# Mutations in a minibinder against bifunctional adenosylcobinamide kinase/adenosylcobinamide-phosphate guanylyltransferase

Target sequence: MKTQISHIEASEYSEITWYNGYTSNIAGEDIIRSEGISIIFGLEHVIEQFLEQDVDHSRGLFRQWLQRLIEWENSSHQNKLYLIGCDIGKGIVPIDSRHRSLRDLVGWCYQDIVERADRVDVIWYGINQRLK

Starting binder sequence: RYHIVNNPSPEDIVRMLKLIVEDIGITSREELEEMMSQFYGIVAESGGEFSEEELEELKELLEEYLEEFEEEQA

The predicted pose of the binder on its target:
Amino acid sequence: MKTQISHIEASEYSEITWYNGYTSNIAGEDIIRSEGISIIFGLEHVIEQFLEQDVDHSRGLFRQWLQRLIEWENSSHQNKLYLIGCDIGKGIVPIDSRHRSLRDLVGWCYQDIVERADRVDVIWYGINQRLK
Amino acid sequence: RYHIVNNPSPEDIVRMLKLIVEDIGITSREELEEMMSQFYGIVAESGGEFSEEELEELKELLEEYLEEFEEEQA
């Protein structure tokens, strides 16, 4: 009986929870409830959910959200956070003011992430470039 | 861990997945298949970010990755 319990310990690796930023409103407070690995996909779309008239305020809201995620990750050595986002600002010149504000917000939020992250990878034209 | 994909192609997306798999330390075919299934579902639901052609290419690349994974585990 005790031997069976020991084999179950190996399963602690594997609780992976996916958060789809494209189809869900995950800017809310209860997005991460489980121990283990949390992967947030569509980060640029999540950032868009914070976009308000005042981009500096929007960035502040994102920073608070990011801080909560980091606190969750630090609360247990079993917790790992992966944030996956796309660059939306590439090559577009005359866009409306909302798209320009969104591009600026995403860029600033990515800078905030880079400041806090222990590892950052940028994948560009099939090439991985590790920044940290 | 944070990953930013610039103007993603299906190849870029699979490369990002490989980095995550390596970082997590997945060594089980069953875990990889489950991860691939969830990963593909999210990409397909991305609201038109990827065309039908890109989704089909992604599927092919994921199958190739799974074959590579099996060979490395042999």
């Amino acid at each position: 009986m005790k031997t069976q319990i020991s084999h179950i310990e190996a399963s602690e690796y594997s609780e992976i929870t996916w958060y789809n930023g494209y189809t869900s409103n995950i800017a809310g407070e209860d997005i991460i409830r489980s121990e283990g690995i949390s992967i947030i996909f569509g980060l640029e779309h999540v950032i868009e959910q914070f976009l308000e008239q005042d981009v500096d305020h929007s960035r502040g809201l994102f920073r608070q959200w990011l801080q909560r995620l980091i606190e969750w990750e630090n609360s247990s050595h079993q917790n790992k956070l992966y944030l996956i986002g796309c660059d939306i600002g590439k090559g577009i010149v005359p866009i409306d003011s909302r798209h320009r504000s969104l591009r600026d917000l995403v860029g600033w939020c990515y800078q905030d992430i880079v400041e806090r992250a222990d590892r950052v990878d940028v994948i560009w034209y099939g090439i991985n470039q590790r920044l940290k | 861990r944070y990953h930013i994909v610039n103007n993603p192609s299906p190849e870029d997306i699979v490369r990002m997945l490989k980095l995550i798999v390596e970082d997590i330390g997945i060594t089980s075919r069953e875990e990889l298949e489950e991860m691939m299934s969830q990963f593909y579902g999210i990409v397909a639901e991305s609201g038109g970010e990827f065309s039908e052609e890109e989704l089909e290419e992604l599927k092919e690349l994921l199958e190739e990755y799974l074959e590579e994974f099996e060979e490395e585990q042999a």

All structures and effects described here come from computational prediction, and no binding was measured.

## His3Phe/Glu31Arg

Introduced into the starting binder, His3Phe/Glu31Arg greatly improves predicted affinity. His3, on the binder's strand, pairs with the backbone of target Leu83 and Gly85. Phe3 instead pairs with target Arg119 and Asp121 as the pose shifts, setting its ring among target Leu43, Leu83, Tyr110, Ile113, Val114 and Val120. In the binder's second helix, Glu31 has no steady partner, whereas Arg31 reaches target Glu12, Ser14 and Ile16. Filling the hydrophobic pocket plausibly helps, although the two contributions cannot be separated. This mutant becomes the current lead.

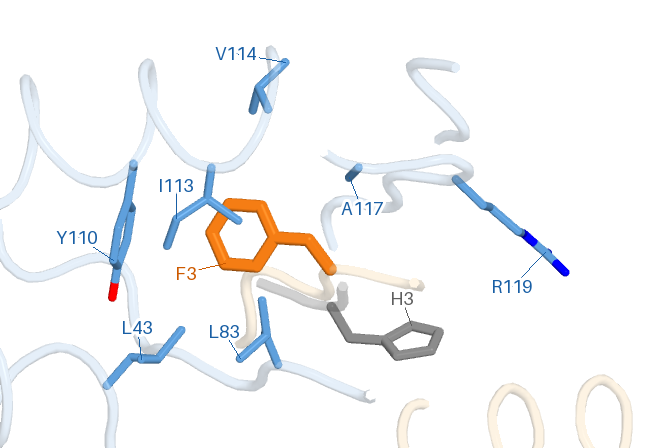
His3Phe, with the old side chain gray, the new one orange and target residues, including Leu43, Leu83 and Tyr110, blue. Dashes in these pictures mark polar contacts in a single prediction; only those that persist from model to model count as bonds in the text.

## Phe39Ala

Against the current lead, Phe39Ala is predicted to win on binding. Both side chains touch target Trp18 from the second helix. In the mutant, binder Leu17, Ile42 and Glu45 gain contacts with target Trp18, Tyr22 and Asn20, respectively, suggesting that less bulk lets the helices settle. The mutation is carried forward.

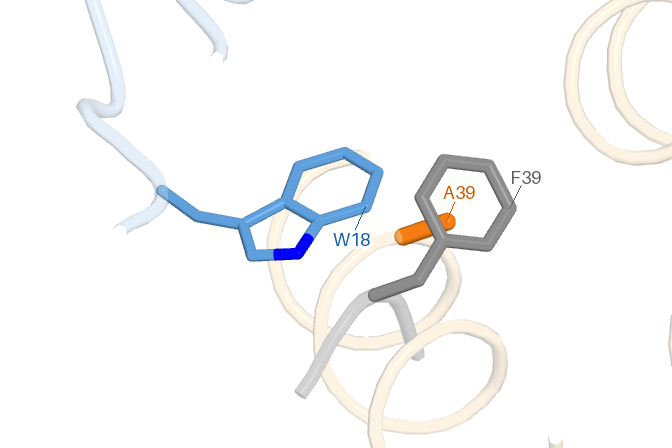
Phe39Ala beside target Trp18.

## Asn6Gly/Ile42Met

When Asn6Gly/Ile42Met is put into the binder, modelled affinity holds. Gly6 keeps the strand's backbone bonds to target Gly85 and Asp87 but loses contact with target Ile123. In the second helix, Met42 trades target Tyr22 for Trp18 while retaining Asn20 and Phe41. The current lead is unchanged.

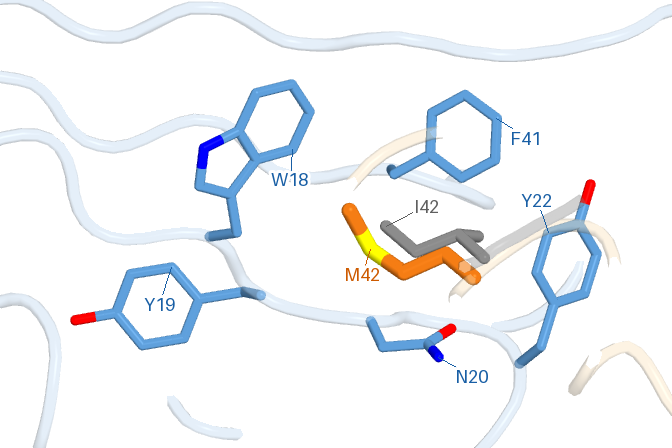
Ile42Met near target Trp18, Asn20, Tyr22 and Phe41.

## Asp12Asn/Met36Ile/Gln38Asn

Relative to the current lead, Asp12Asn/Met36Ile/Gln38Asn leaves the computed interaction about as strong. Asn12, in the first helix, keeps the hydrogen bond to the target backbone at Gly126 but not Tyr125, so the charge appears dispensable. In the second helix, position 36 has no steady target contact either way, and position 38 still meets target Trp18. None is retained.

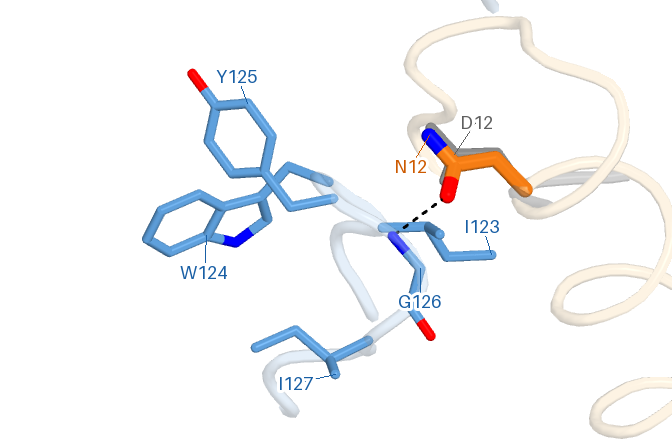
Asp12Asn beside target Ile123, Tyr125 and Gly126.

## Phe3Ile/Arg15Leu

Between Phe3Ile/Arg15Leu and the current lead, the predicted binding advantage goes to the lead, which stays. Ile3 lacks the pocket contacts of Phe3 and reverts to the starting backbone pairing with target Leu83 and Gly85. Leu15, in the first helix, remains against target Gly126 but loses arginine's hydrogen bond to it. A smaller, branched side chain may be unable to anchor the strand in the pocket.

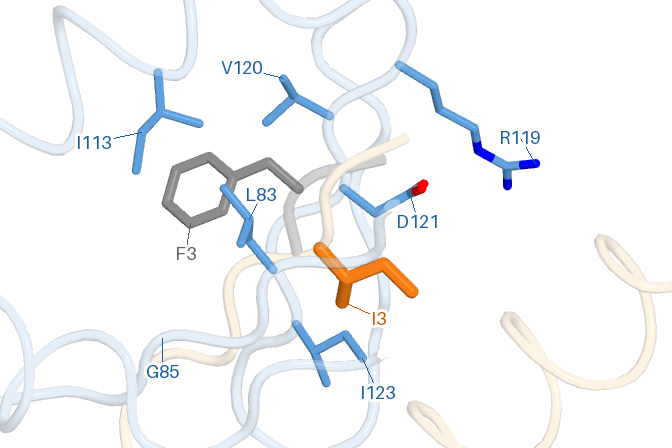
Phe3Ile among target Leu83, Gly85, Ile113 and Val120.

## Ile4Val/Leu17Tyr

Introducing Ile4Val/Leu17Tyr compromises predicted affinity. Val4 preserves the strand pairing and the contact with target Ile123, but the shorter side chain no longer reaches target Ile84. Tyr17, in the first helix, meets target Trp18 as leucine does. Either lost hydrophobic contact or added bulk could be responsible, and both mutations are dropped.

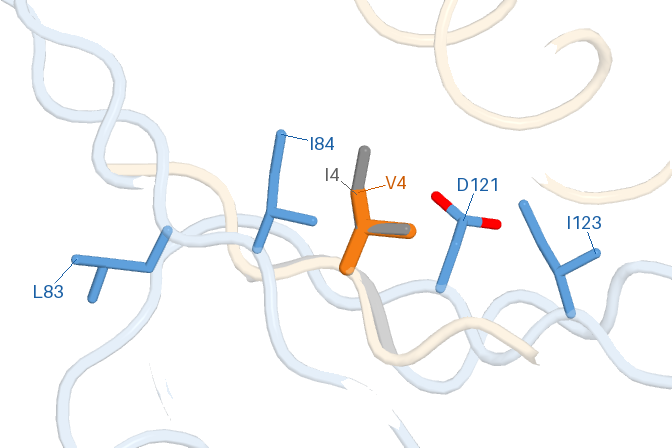
Ile4Val near target Ile84 and Ile123.

## Arg1Met/Met16Gln/Met35His

Against the current lead, Arg1Met/Met16Gln/Met35His is expected to lose on binding. At the binder's N-terminus, Met1 gives up a salt bridge to target Glu73 and a hydrogen bond to target Asn74. Gln16, in the first helix, loses target Phe41 and brings a polar group beside target Ile84. These costs may outweigh the hydrogen bond that His35, in the second helix, adds to target Trp18. The mutant is set aside.

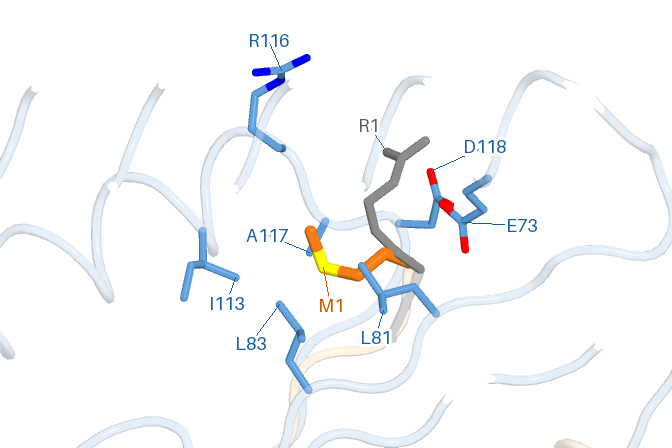
Arg1Met among target Glu73, Leu81 and Arg116.

## Gln38Asn

With Gln38Asn alone in the current lead, predicted affinity holds. The shorter amide still rests against target Trp18, suggesting that this contact tolerates either length. The lead keeps Gln38.

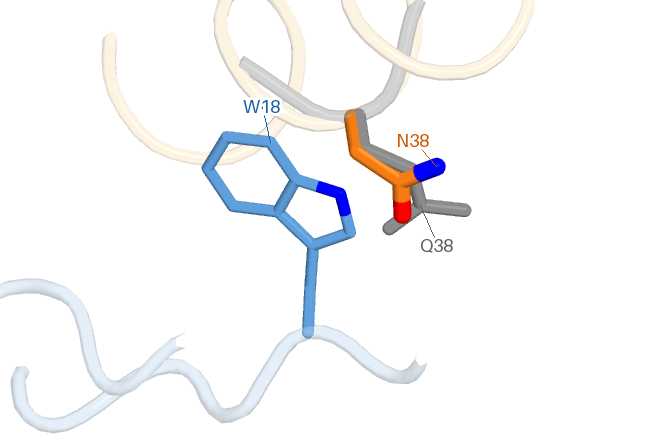
Gln38Asn beside target Trp18.

## Arg15Met/Glu45His

Relative to the current lead, Arg15Met/Glu45His makes the modelled interaction neither clearly stronger nor weaker. Met15 still lies along target Ile123, Gly126 and Asn128, without the hydrogen bond to Gly126. His45, in the second helix, loses glutamate's bond to target Asn20. Neither bond seems essential, and the lead stands.

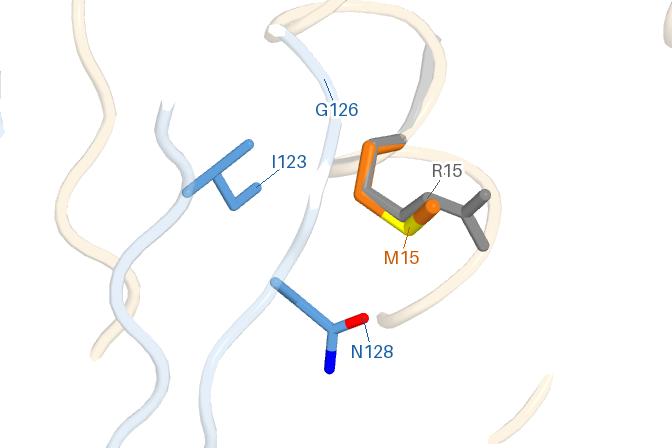
Arg15Met alongside target Ile123, Gly126 and Asn128.

## Arg15Gln

Arg15Gln versus the current lead is a tie in predicted binding. Gln15 still touches target Ile123 and Gly126, and its hydrogen bond goes to target Asn128 instead of the Gly126 backbone, apparently an even exchange. The lead keeps Arg15.

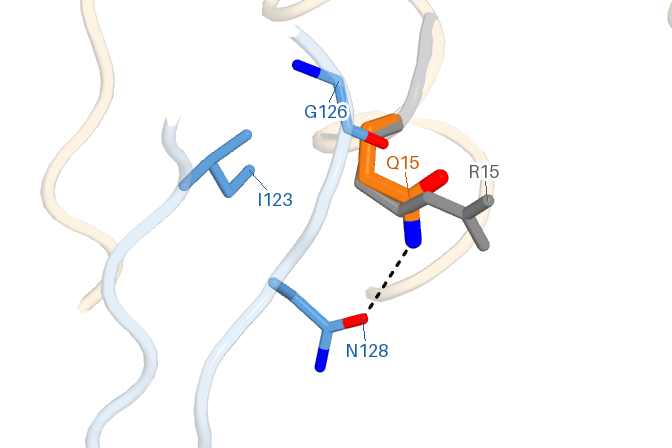
Arg15Gln with target Ile123, Gly126 and Asn128.

## Asn6Met/Met16Ala/Ile42Met

Introduced into the binder, Asn6Met/Met16Ala/Ile42Met improves computed affinity. Met6 keeps the strand's backbone bonds and adds hydrophobic contacts with target Ile84 and Cys86. Ala16 withdraws from target Phe41 and Ile84 and only grazes Ile123, while binder Ile20 gains target Ile39 and Ile84, and binder Val43 gains target Phe41. Met42 again reaches target Trp18, as it did in a mutant that tied. The larger residue at position 6 and the smaller one at 16 may complement each other, but neither is tested alone. All three mutations enter the current lead.

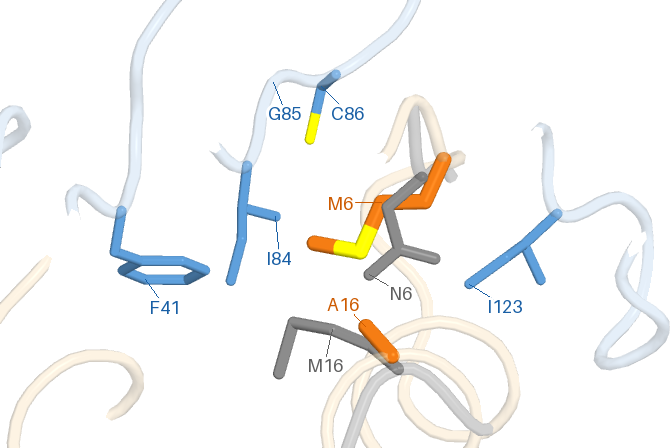
Asn6Met and Met16Ala near target Phe41, Ile84, Cys86 and Ile123.

## Met6Arg/Asp12Glu/Leu17Ala

Against the current lead, Met6Arg/Asp12Glu/Leu17Ala loses heavily on predicted binding. Arg6 hydrogen-bonds to target Tyr22 but places a charged side chain against target Phe41, Ile84 and Cys86, where shedding water is probably costly. Ala17 loses a marginal contact with target Trp18. Glu12 keeps aspartate's partners, so the contacts reveal no penalty there. The mutant is discarded.

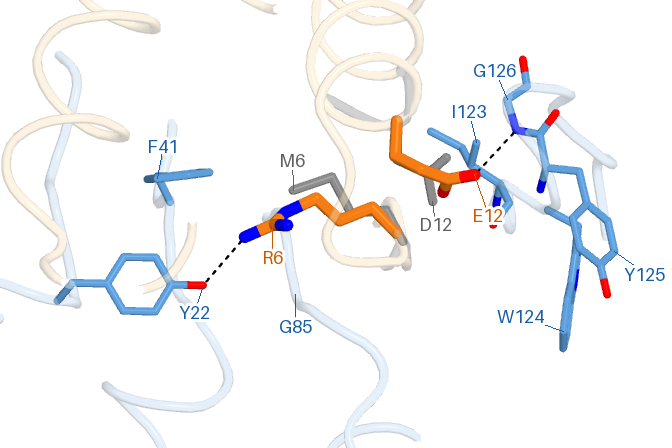
Met6Arg and Asp12Glu with target Tyr22, Phe41, Ile123 and Gly126.

## Asp12Glu/Ala16Glu

When Asp12Glu/Ala16Glu is put into the binder, modelled affinity falls sharply. Glu12 loses the hydrogen bond to the backbone of target Tyr125. Glu16 presses a carboxylate-bearing side chain against target Ile123, close to the negative charge of target Asp121. Repulsion is a likely cause, although Asp12Glu occurs in both large losses and may contribute. Neither mutation is kept.

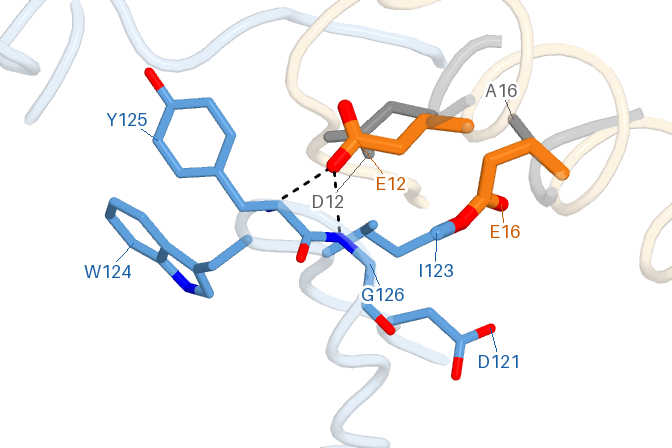
Asp12Glu and Ala16Glu near target Asp121, Ile123 and Tyr125.

## Tyr2Leu/Met35Leu

Relative to the current lead, Tyr2Leu/Met35Leu leaves predicted binding essentially level. Leu2 loses tyrosine's hydrogen bonds to target Arg119 and Asp121 but preserves strand pairing with target Leu81 and Leu83, which may matter more. Leu35, like methionine, covers target Ile16 and Trp18. The lead is unchanged.

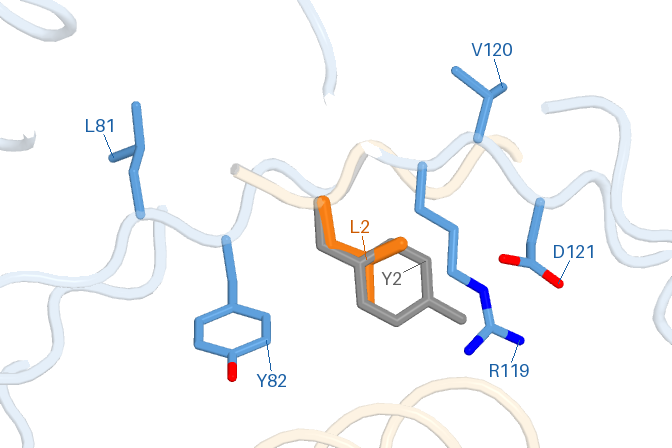
Tyr2Leu beside target Tyr82, Arg119 and Asp121.

## Ile24Leu

Between Ile24Leu and the current lead, computed binding is a tie. Both isomers contact target Ser11, Ile37 and Tyr82 from the first helix, and an added backbone hydrogen bond to Ser11 brings no evident benefit. The lead keeps Ile24.

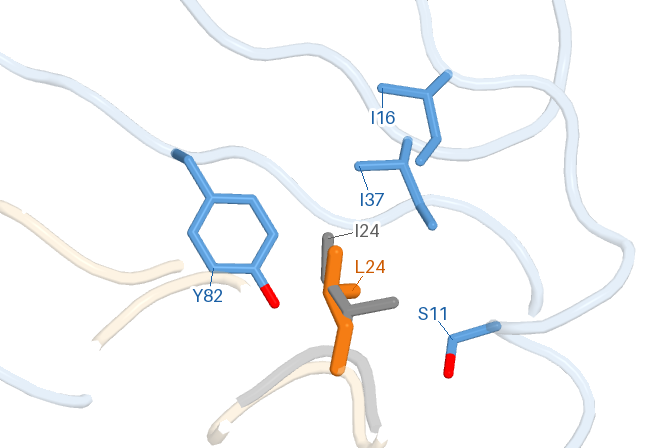
Ile24Leu among target Ser11, Ile37 and Tyr82.

## Val5Leu/Arg15Gln

Introducing Val5Leu/Arg15Gln conserves predicted affinity. On the strand, Leu5 keeps valine's contacts with target Asp87 and Tyr110 and adds Cys86 and Val122, while Gln15 again bonds to target Asn128. Because Arg15Gln alone also ties, the larger side chain at position 5 appears to add little. Neither mutation is adopted.

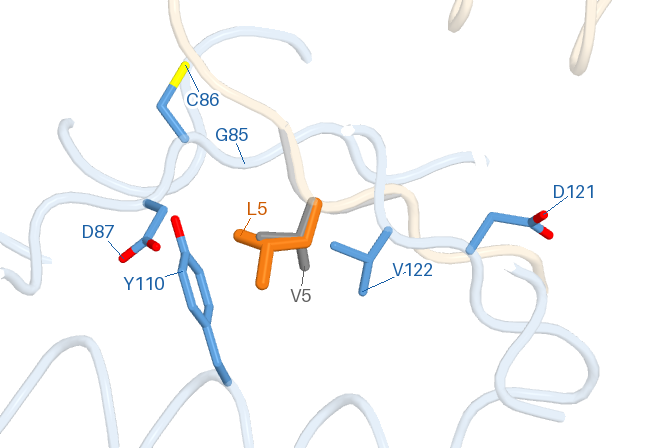
Val5Leu near target Cys86, Asp87, Tyr110 and Val122.

## His3Phe/Asn6Met/Met16Ala/Glu31Arg/Phe39Ala/Ile42Met

The best design carries these six mutations. Its interface is modelled with confidence, and its predicted binding is far better than that of the starting binder.

Final binder sequence: RYFIVMNPSPEDIVRALKLIVEDIGITSRERLEEMMSQAYGMVAESGGEFSEEELEELKELLEEYLEEFEEEQA

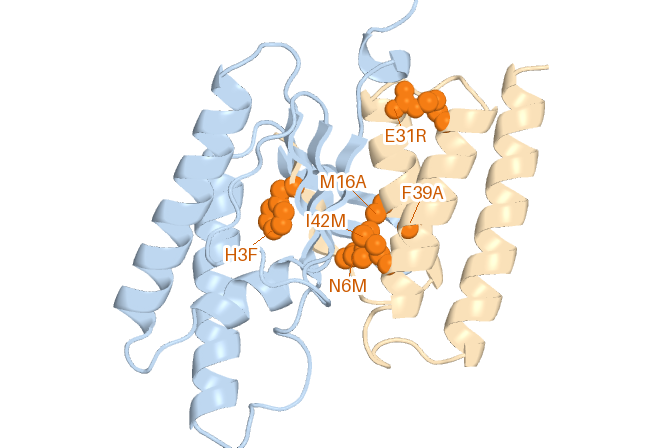
The final complex, with the target pale blue, the binder pale orange and side chains that differ from the start as orange spheres.

The predictions favor a binder whose N-terminal strand pairs with the target backbone on both sides, along Leu81 to Asp87 and Arg119 to Ile123. Binder Phe3 fills the hydrophobic pocket around target Leu83 and Tyr110, Ile4 and Met6 supply nonpolar contacts near target Ile123, and Arg1 forms a salt bridge with target Glu73. On the binder's helices, the favored pattern combines alanine at 16 and 39, hydrophobic side chains at 20, 24, 35 and 42, and Arg31 bonding to the target backbone near Ser14. Of the retained mutations, only Phe39Ala is tested alone.

Binder positions 2, 5, 15, 24 and 38 accept alternatives without predicted gain. The predictions disfavor mutants that shrink Phe3 or Ile4, remove the charge of Arg1, put arginine at 6, lengthen Asp12 to glutamate, or place a polar or acidic side chain at 16, although each of these cautions rests on combined mutations.